# Mutating a minibinder against immunity protein Imm1

The target is immunity protein Imm1 from Myxococcota.

Target sequence: MSAISIHGDSWRGIQNDEWQIHMPSWDDVDNAIRRLDAKRYTILTIQGPEEQHLAIGGGAGRYVVYATFDNYQFWNLLGDSADGGMVLLNAGGQEGDYPTVQVVGLQQARSAARSFFVDLKLEPSLQWEKQ

Starting binder sequence: MNEEVKKLVEELQEKGASLEEILEALVKLAKENPGKLVSAQFYFEDPNMTLDDYRKFFHEFTKEIKKEEGLKVRYFKIQALKDGFKTYLNIFKE

All structures and binding effects here are computed, and none has been tested by experiment.

Variant 1. Swapped into the starting binder, D52→S and N90→G are predicted to impair binding severely. Binder D52, in helix 3, hydrogen-bonds to target Y72, while binder N90, in strand 3, only grazes target I43. Serine may be too short to keep the hydrogen bond, and glycine tends to destabilize strands. The variant cannot be placed reliably on the target, however, so its contacts are unknown, and neither mutation can be singled out. Both are dropped.

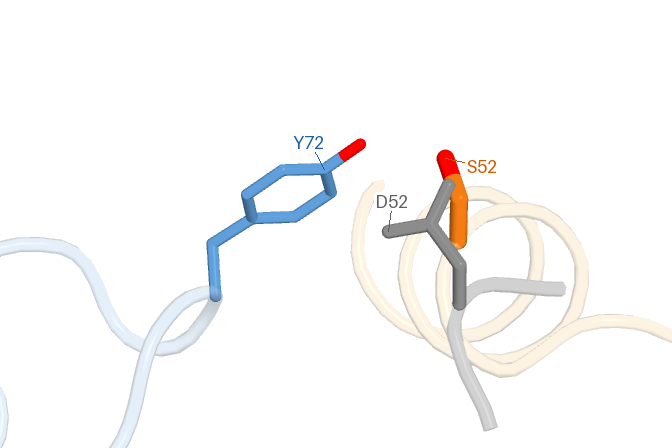
Binder D52→S beside target Y72, with the old side chain in gray, the new one in orange and the target residue in blue. In every panel, a dashed line is a polar contact in that particular model; some don't hold up in repeat predictions, and the text doesn't count them.

Variant 2. Should F76→A be adopted, the target is expected to be held far more weakly. Binder F76, in strand 2, rests against target F74 and hydrogen-bonds through its backbone to target Y66. No trustworthy complex emerges with alanine. Since alanine can still make backbone hydrogen bonds, the missing aromatic ring is the likelier cause, and F76 stays.

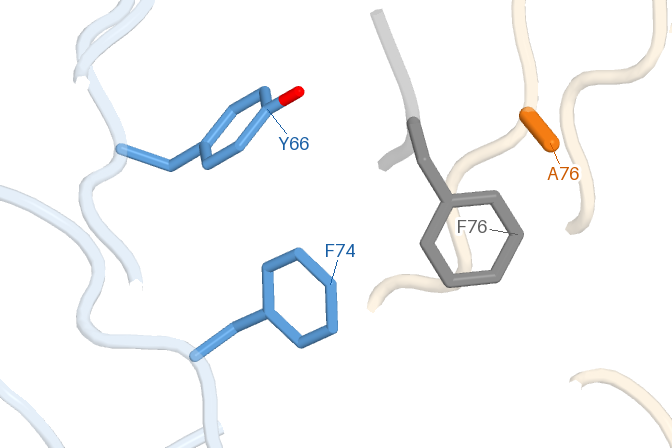
Binder F76→A with target Y66 and F74.

Variant 3. With N90→W, the predicted interface is much worse than that of the starting design. The binder's asparagine hardly reaches target I43, but a light contact need not mean there is room to fill. Tryptophan may be a poor match for a site that holds a small polar residue, though the model gives no dependable arrangement to check. N90 is kept.

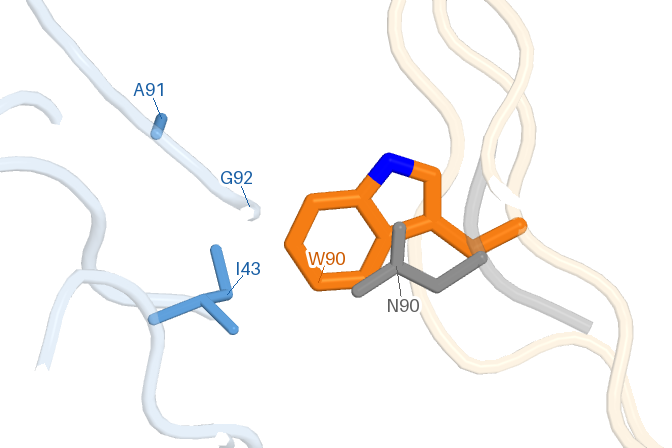
Binder N90→W with target I43, A91 and G92.

Variant 4. Once Y75→L and N90→F are made, the binder is predicted to grip the target far more loosely. Binder Y75, in strand 2, lies on a hydrophobic patch formed by target I43, A55 and Y66. Leucine is hydrophobic but lacks a broad, flat ring, while phenylalanine again puts bulk at binder position 90. Either could explain why no convincing complex is found, and neither is retained.

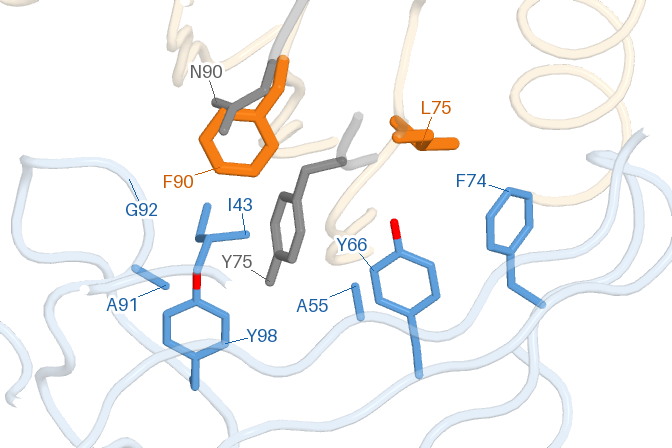
Binder Y75→L and N90→F, laid onto the earlier design's pose, with target residues including I43, A55 and Y66.

Variant 5. As far as predicted binding goes, R74→K is highly detrimental. Binder R74, in strand 2, leans on and hydrogen-bonds to target H7, forms a salt bridge with target E18, and bonds through its backbone to target T45. Lysine's contacts cannot be assigned with confidence. It preserves the positive charge, so arginine's reach and its flat guanidinium group, which donates hydrogen bonds in several directions, probably matter too. R74 stays.

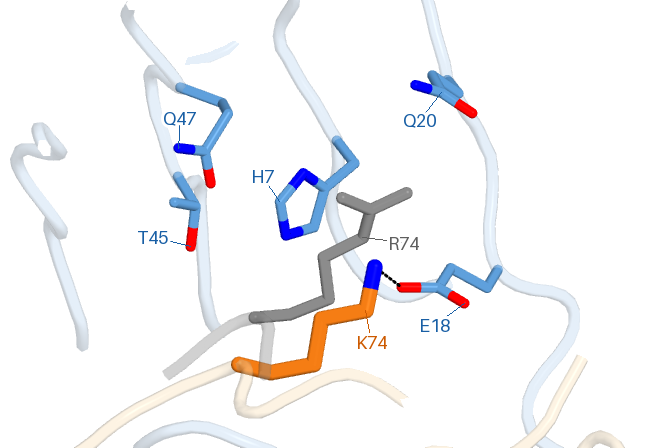
Binder R74→K with target H7, E18, Q20, T45 and Q47.

Variant 6. Introduced into the starting design, Y88→I sharply reduces modelled binding. Binder Y88, in strand 3, sits against target Y98 and hydrogen-bonds to the backbone of target D97. Isoleucine offers neither an aromatic face nor a hydroxyl, which plausibly accounts for the loss, although the variant's placement is too uncertain to show it. The mutation is discarded.

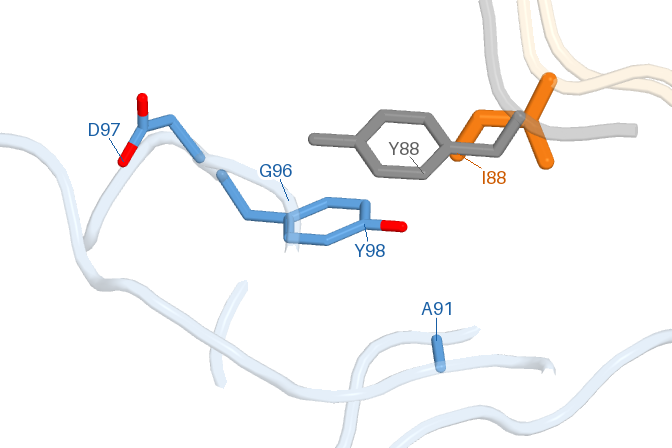
Binder Y88→I with target A91, G96, D97 and Y98.

Variant 7. If D52→V and I78→H are adopted, the predicted hold on the target becomes far weaker. Valine's side chain cannot make the hydrogen bond from binder D52 to target Y72. Binder I78, in strand 2, only brushes target Q131, so a polar histidine there might instead disturb the binder's own packing. Without a reliable complex these remain guesses, and the starting design is still the best design so far.

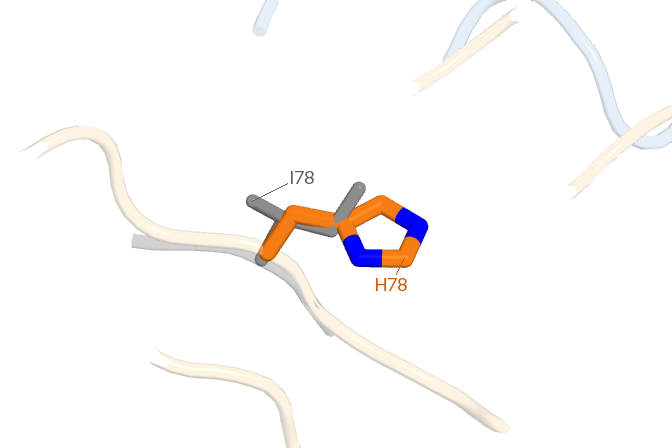
Binder I78→H, laid onto the earlier design's pose, with no target residue near enough to be drawn.

Variant 8. With H59→Y, the computed interface is better than that of the starting design. Binder H59, in helix 3, lies against target N71 and Y72 and hydrogen-bonds to the backbone of target D70. Tyrosine keeps the packing but gives up that bond, and binder T62 loses touch with target N71. The contacts alone do not explain the gain, though the larger ring may cover this target loop better. Y59 is carried forward in the new best design so far.

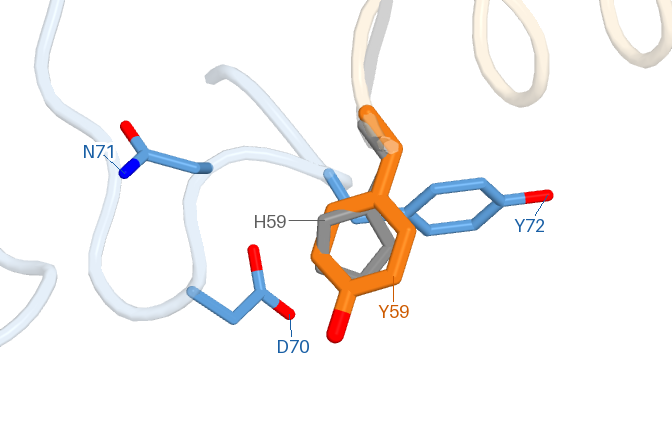
Binder H59→Y with target D70, N71 and Y72.

Variant 9. Once E24→D and Y88→H are added, the binder is expected to bind much more loosely. Binder position 24, in helix 2, makes no lasting target contact with either side chain. Binder Y88 now lies against target G96 and Y98 and bonds to the D97 backbone, whereas histidine turns to target A91, touching it and bonding to its backbone. Binder Q41 gains a hydrogen bond to the backbone of target Q94, but binder G35, K36 and L37 lose contacts with target E18, D17 and D9, respectively. Neither mutation is kept.

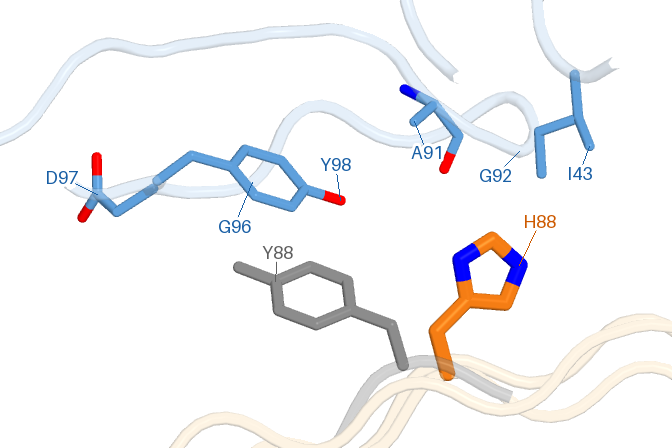
Binder Y88→H with target residues including A91, G96, D97 and Y98.

Variant 10. For predicted binding, Y88→H alone is strongly detrimental, so the previous loss does not require E24→D. Histidine again engages target A91, this time also hydrogen-bonding to target Y98. Binder Q41, I78 and Q79 gain contacts, while binder G35 and L37 again lose theirs to target E18 and D9. Together with the isoleucine result, this suggests that the site needs tyrosine's combination of ring, reach and hydroxyl. Y88 stays.

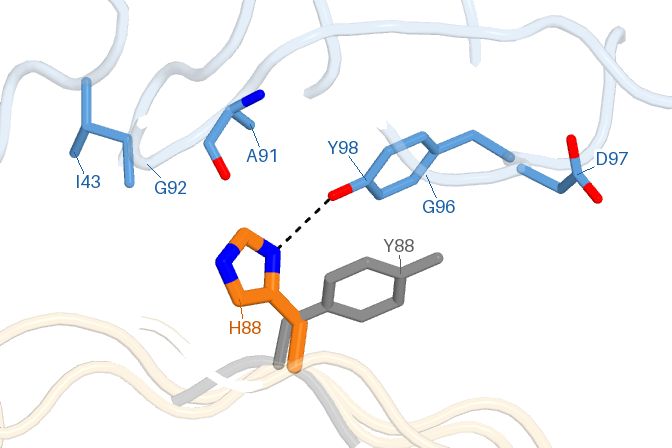
Binder Y88→H with target I43, A91, G92, G96, D97 and Y98.

Variant 11. Placed in the best design so far, K36→D and Q79→P greatly impair computed binding. Binder K36, in a loop, forms a salt bridge with target D17, and aspartate would set like charges together. Binder Q79, in strand 2, hydrogen-bonds to the backbone of target D97, and proline would remove that donor and could distort the strand. The variant has no well-defined position on the target, so either or both may be responsible. Both are dropped.

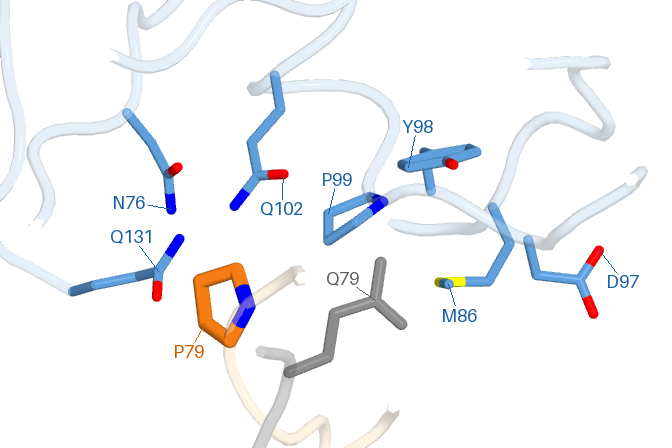
Binder Q79→P with target residues including D97, Y98, P99 and Q102.

Variant 12. Should L37→H be made, the target is predicted to be held much less firmly. Binder L37, in a loop, nestles against target D9, N16 and E18 and hydrogen-bonds to N16 through its backbone. Polar neighbors do not necessarily call for a polar partner, since their side chains also offer carbon atoms to pack against. Leucine's shape may suit these better than a rigid ring does, though histidine's contacts are unresolved. L37 is retained.

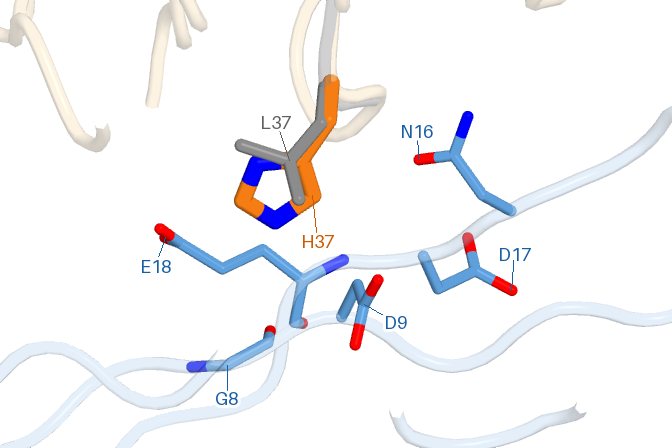
Binder L37→H, laid onto the earlier design's pose, with target G8, D9, N16, D17 and E18.

Variant 13. With Q79→R and N90→K, the modelled interface is far poorer than that of the best design so far. Both mutations replace a neutral binder amide with a longer, positively charged side chain, one at the hydrogen bond to target D97's backbone and the other beside hydrophobic target I43. Length or charge may be hard to accommodate, but there is no credible complex to inspect and neither mutation is tested alone. The pair is set aside.

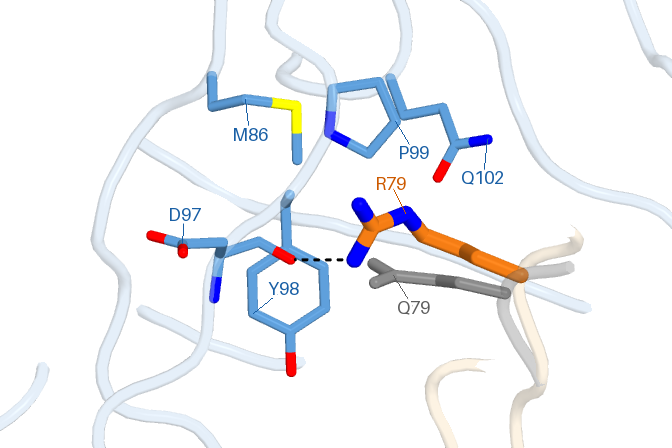
Binder Q79→R with target M86, D97, Y98, P99 and Q102.

Variant 14. Once Y75→F and F92→L are made, the binder is predicted to bind far more tightly. Binder F75 keeps tyrosine's contacts with target I43, A55 and Y66 and adds I56, G57, V64 and A91. Shedding the hydroxyl may let the ring settle deeper into this hydrophobic pocket. Binder L92, in strand 3, touches target E18 as phenylalanine did. Elsewhere, binder N90 closes onto target I43, binder L37 leaves target D9, and binder E94 approaches the like-charged target E18. The contacts point toward F75, but no variant isolates it, so the credit belongs to the pair. Both join Y59 in the best design so far.

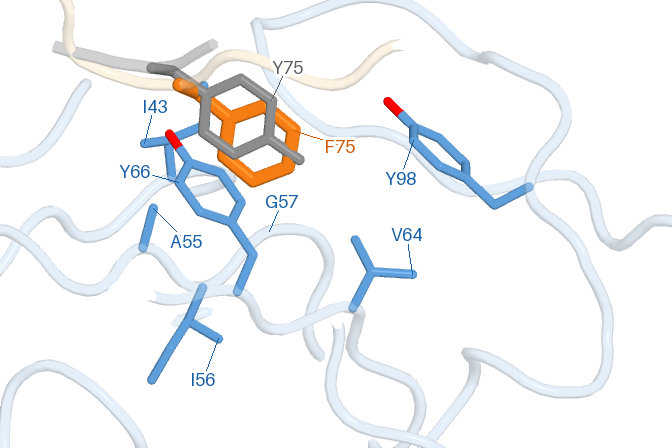
Binder Y75→F with target I43, A55, I56, G57, V64, Y66 and Y98.

Variant 15. In terms of expected binding, K77→I with Y88→E is very damaging. Binder K77, in strand 2, lies along target Y66 and Y98 and hydrogen-bonds to target N76 and Q102, a setting suited to lysine's greasy stem and polar tip. Isoleucine lacks that tip, while glutamate at binder position 88 removes a ring and could repel target D97. These explanations are inferred, since the new complex is uncertain, and neither mutation is carried forward.

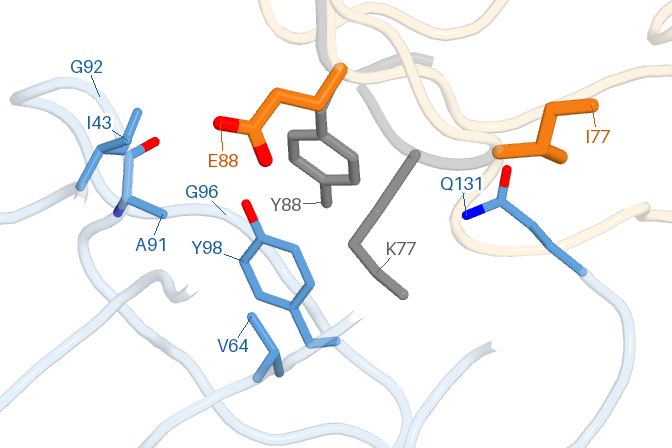
Binder K77→I and Y88→E, laid onto the earlier design's pose, with target residues including V64, A91, G96 and Y98.

Variant 16. Swapped into the best design so far, E94→F is predicted to weaken binding greatly. E94, the binder's last residue, sits near the negative charge of target E18. Phenylalanine removes that apparent repulsion and rests against E18, while binder Q79 loses its hydrogen bond to the backbone of target D97. These changes do not readily explain so large a loss. E94 stays.

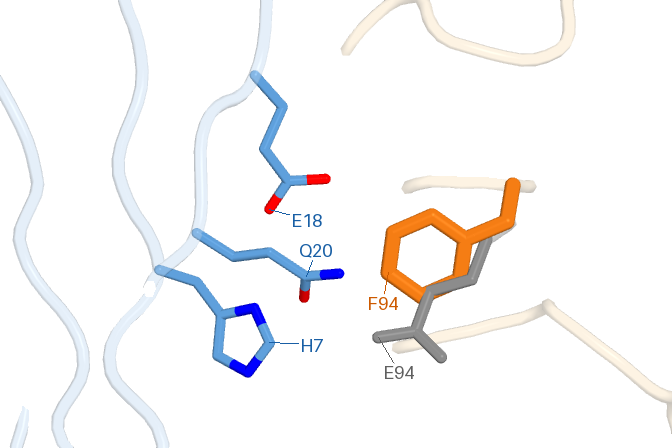
Binder E94→F with target H7, E18 and Q20.

The best design overall carries H59→Y, Y75→F and F92→L. Its interface is modelled with confidence, and it is predicted to bind far better than the starting design.

Final binder sequence: MNEEVKKLVEELQEKGASLEEILEALVKLAKENPGKLVSAQFYFEDPNMTLDDYRKFFYEFTKEIKKEEGLKVRFFKIQALKDGFKTYLNILKE

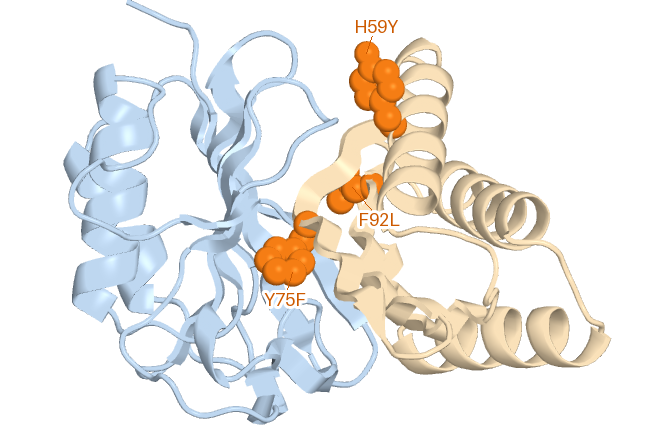
The whole final complex, with the target in pale blue, the binder in pale orange and the side chains changed by H59→Y, Y75→F and F92→L as orange spheres.

Against Imm1, the predictions favor an interface built around binder strand 2. It wants arginine at binder position 74 for target H7 and E18, and an aromatic ring at 76 for target F74. Phenylalanine at binder position 75, favored together with leucine at 92, fills the pocket around target I43, A55, V64 and Y66. Around this strand, the binder does best with tyrosine at 88 against target G96 to Y98, tyrosine at 59 against target N71 and Y72, leucine at 37 and a compact asparagine at 90. The polar contacts of binder K36, D52, K77 and Q79 also seem worth keeping, although each is changed only alongside another mutation. The predictions argue against stripping the ring from binder position 76, putting bulky aromatics at 90 or 94, placing histidine at 37 or 88, and assuming that lysine can stand in for R74.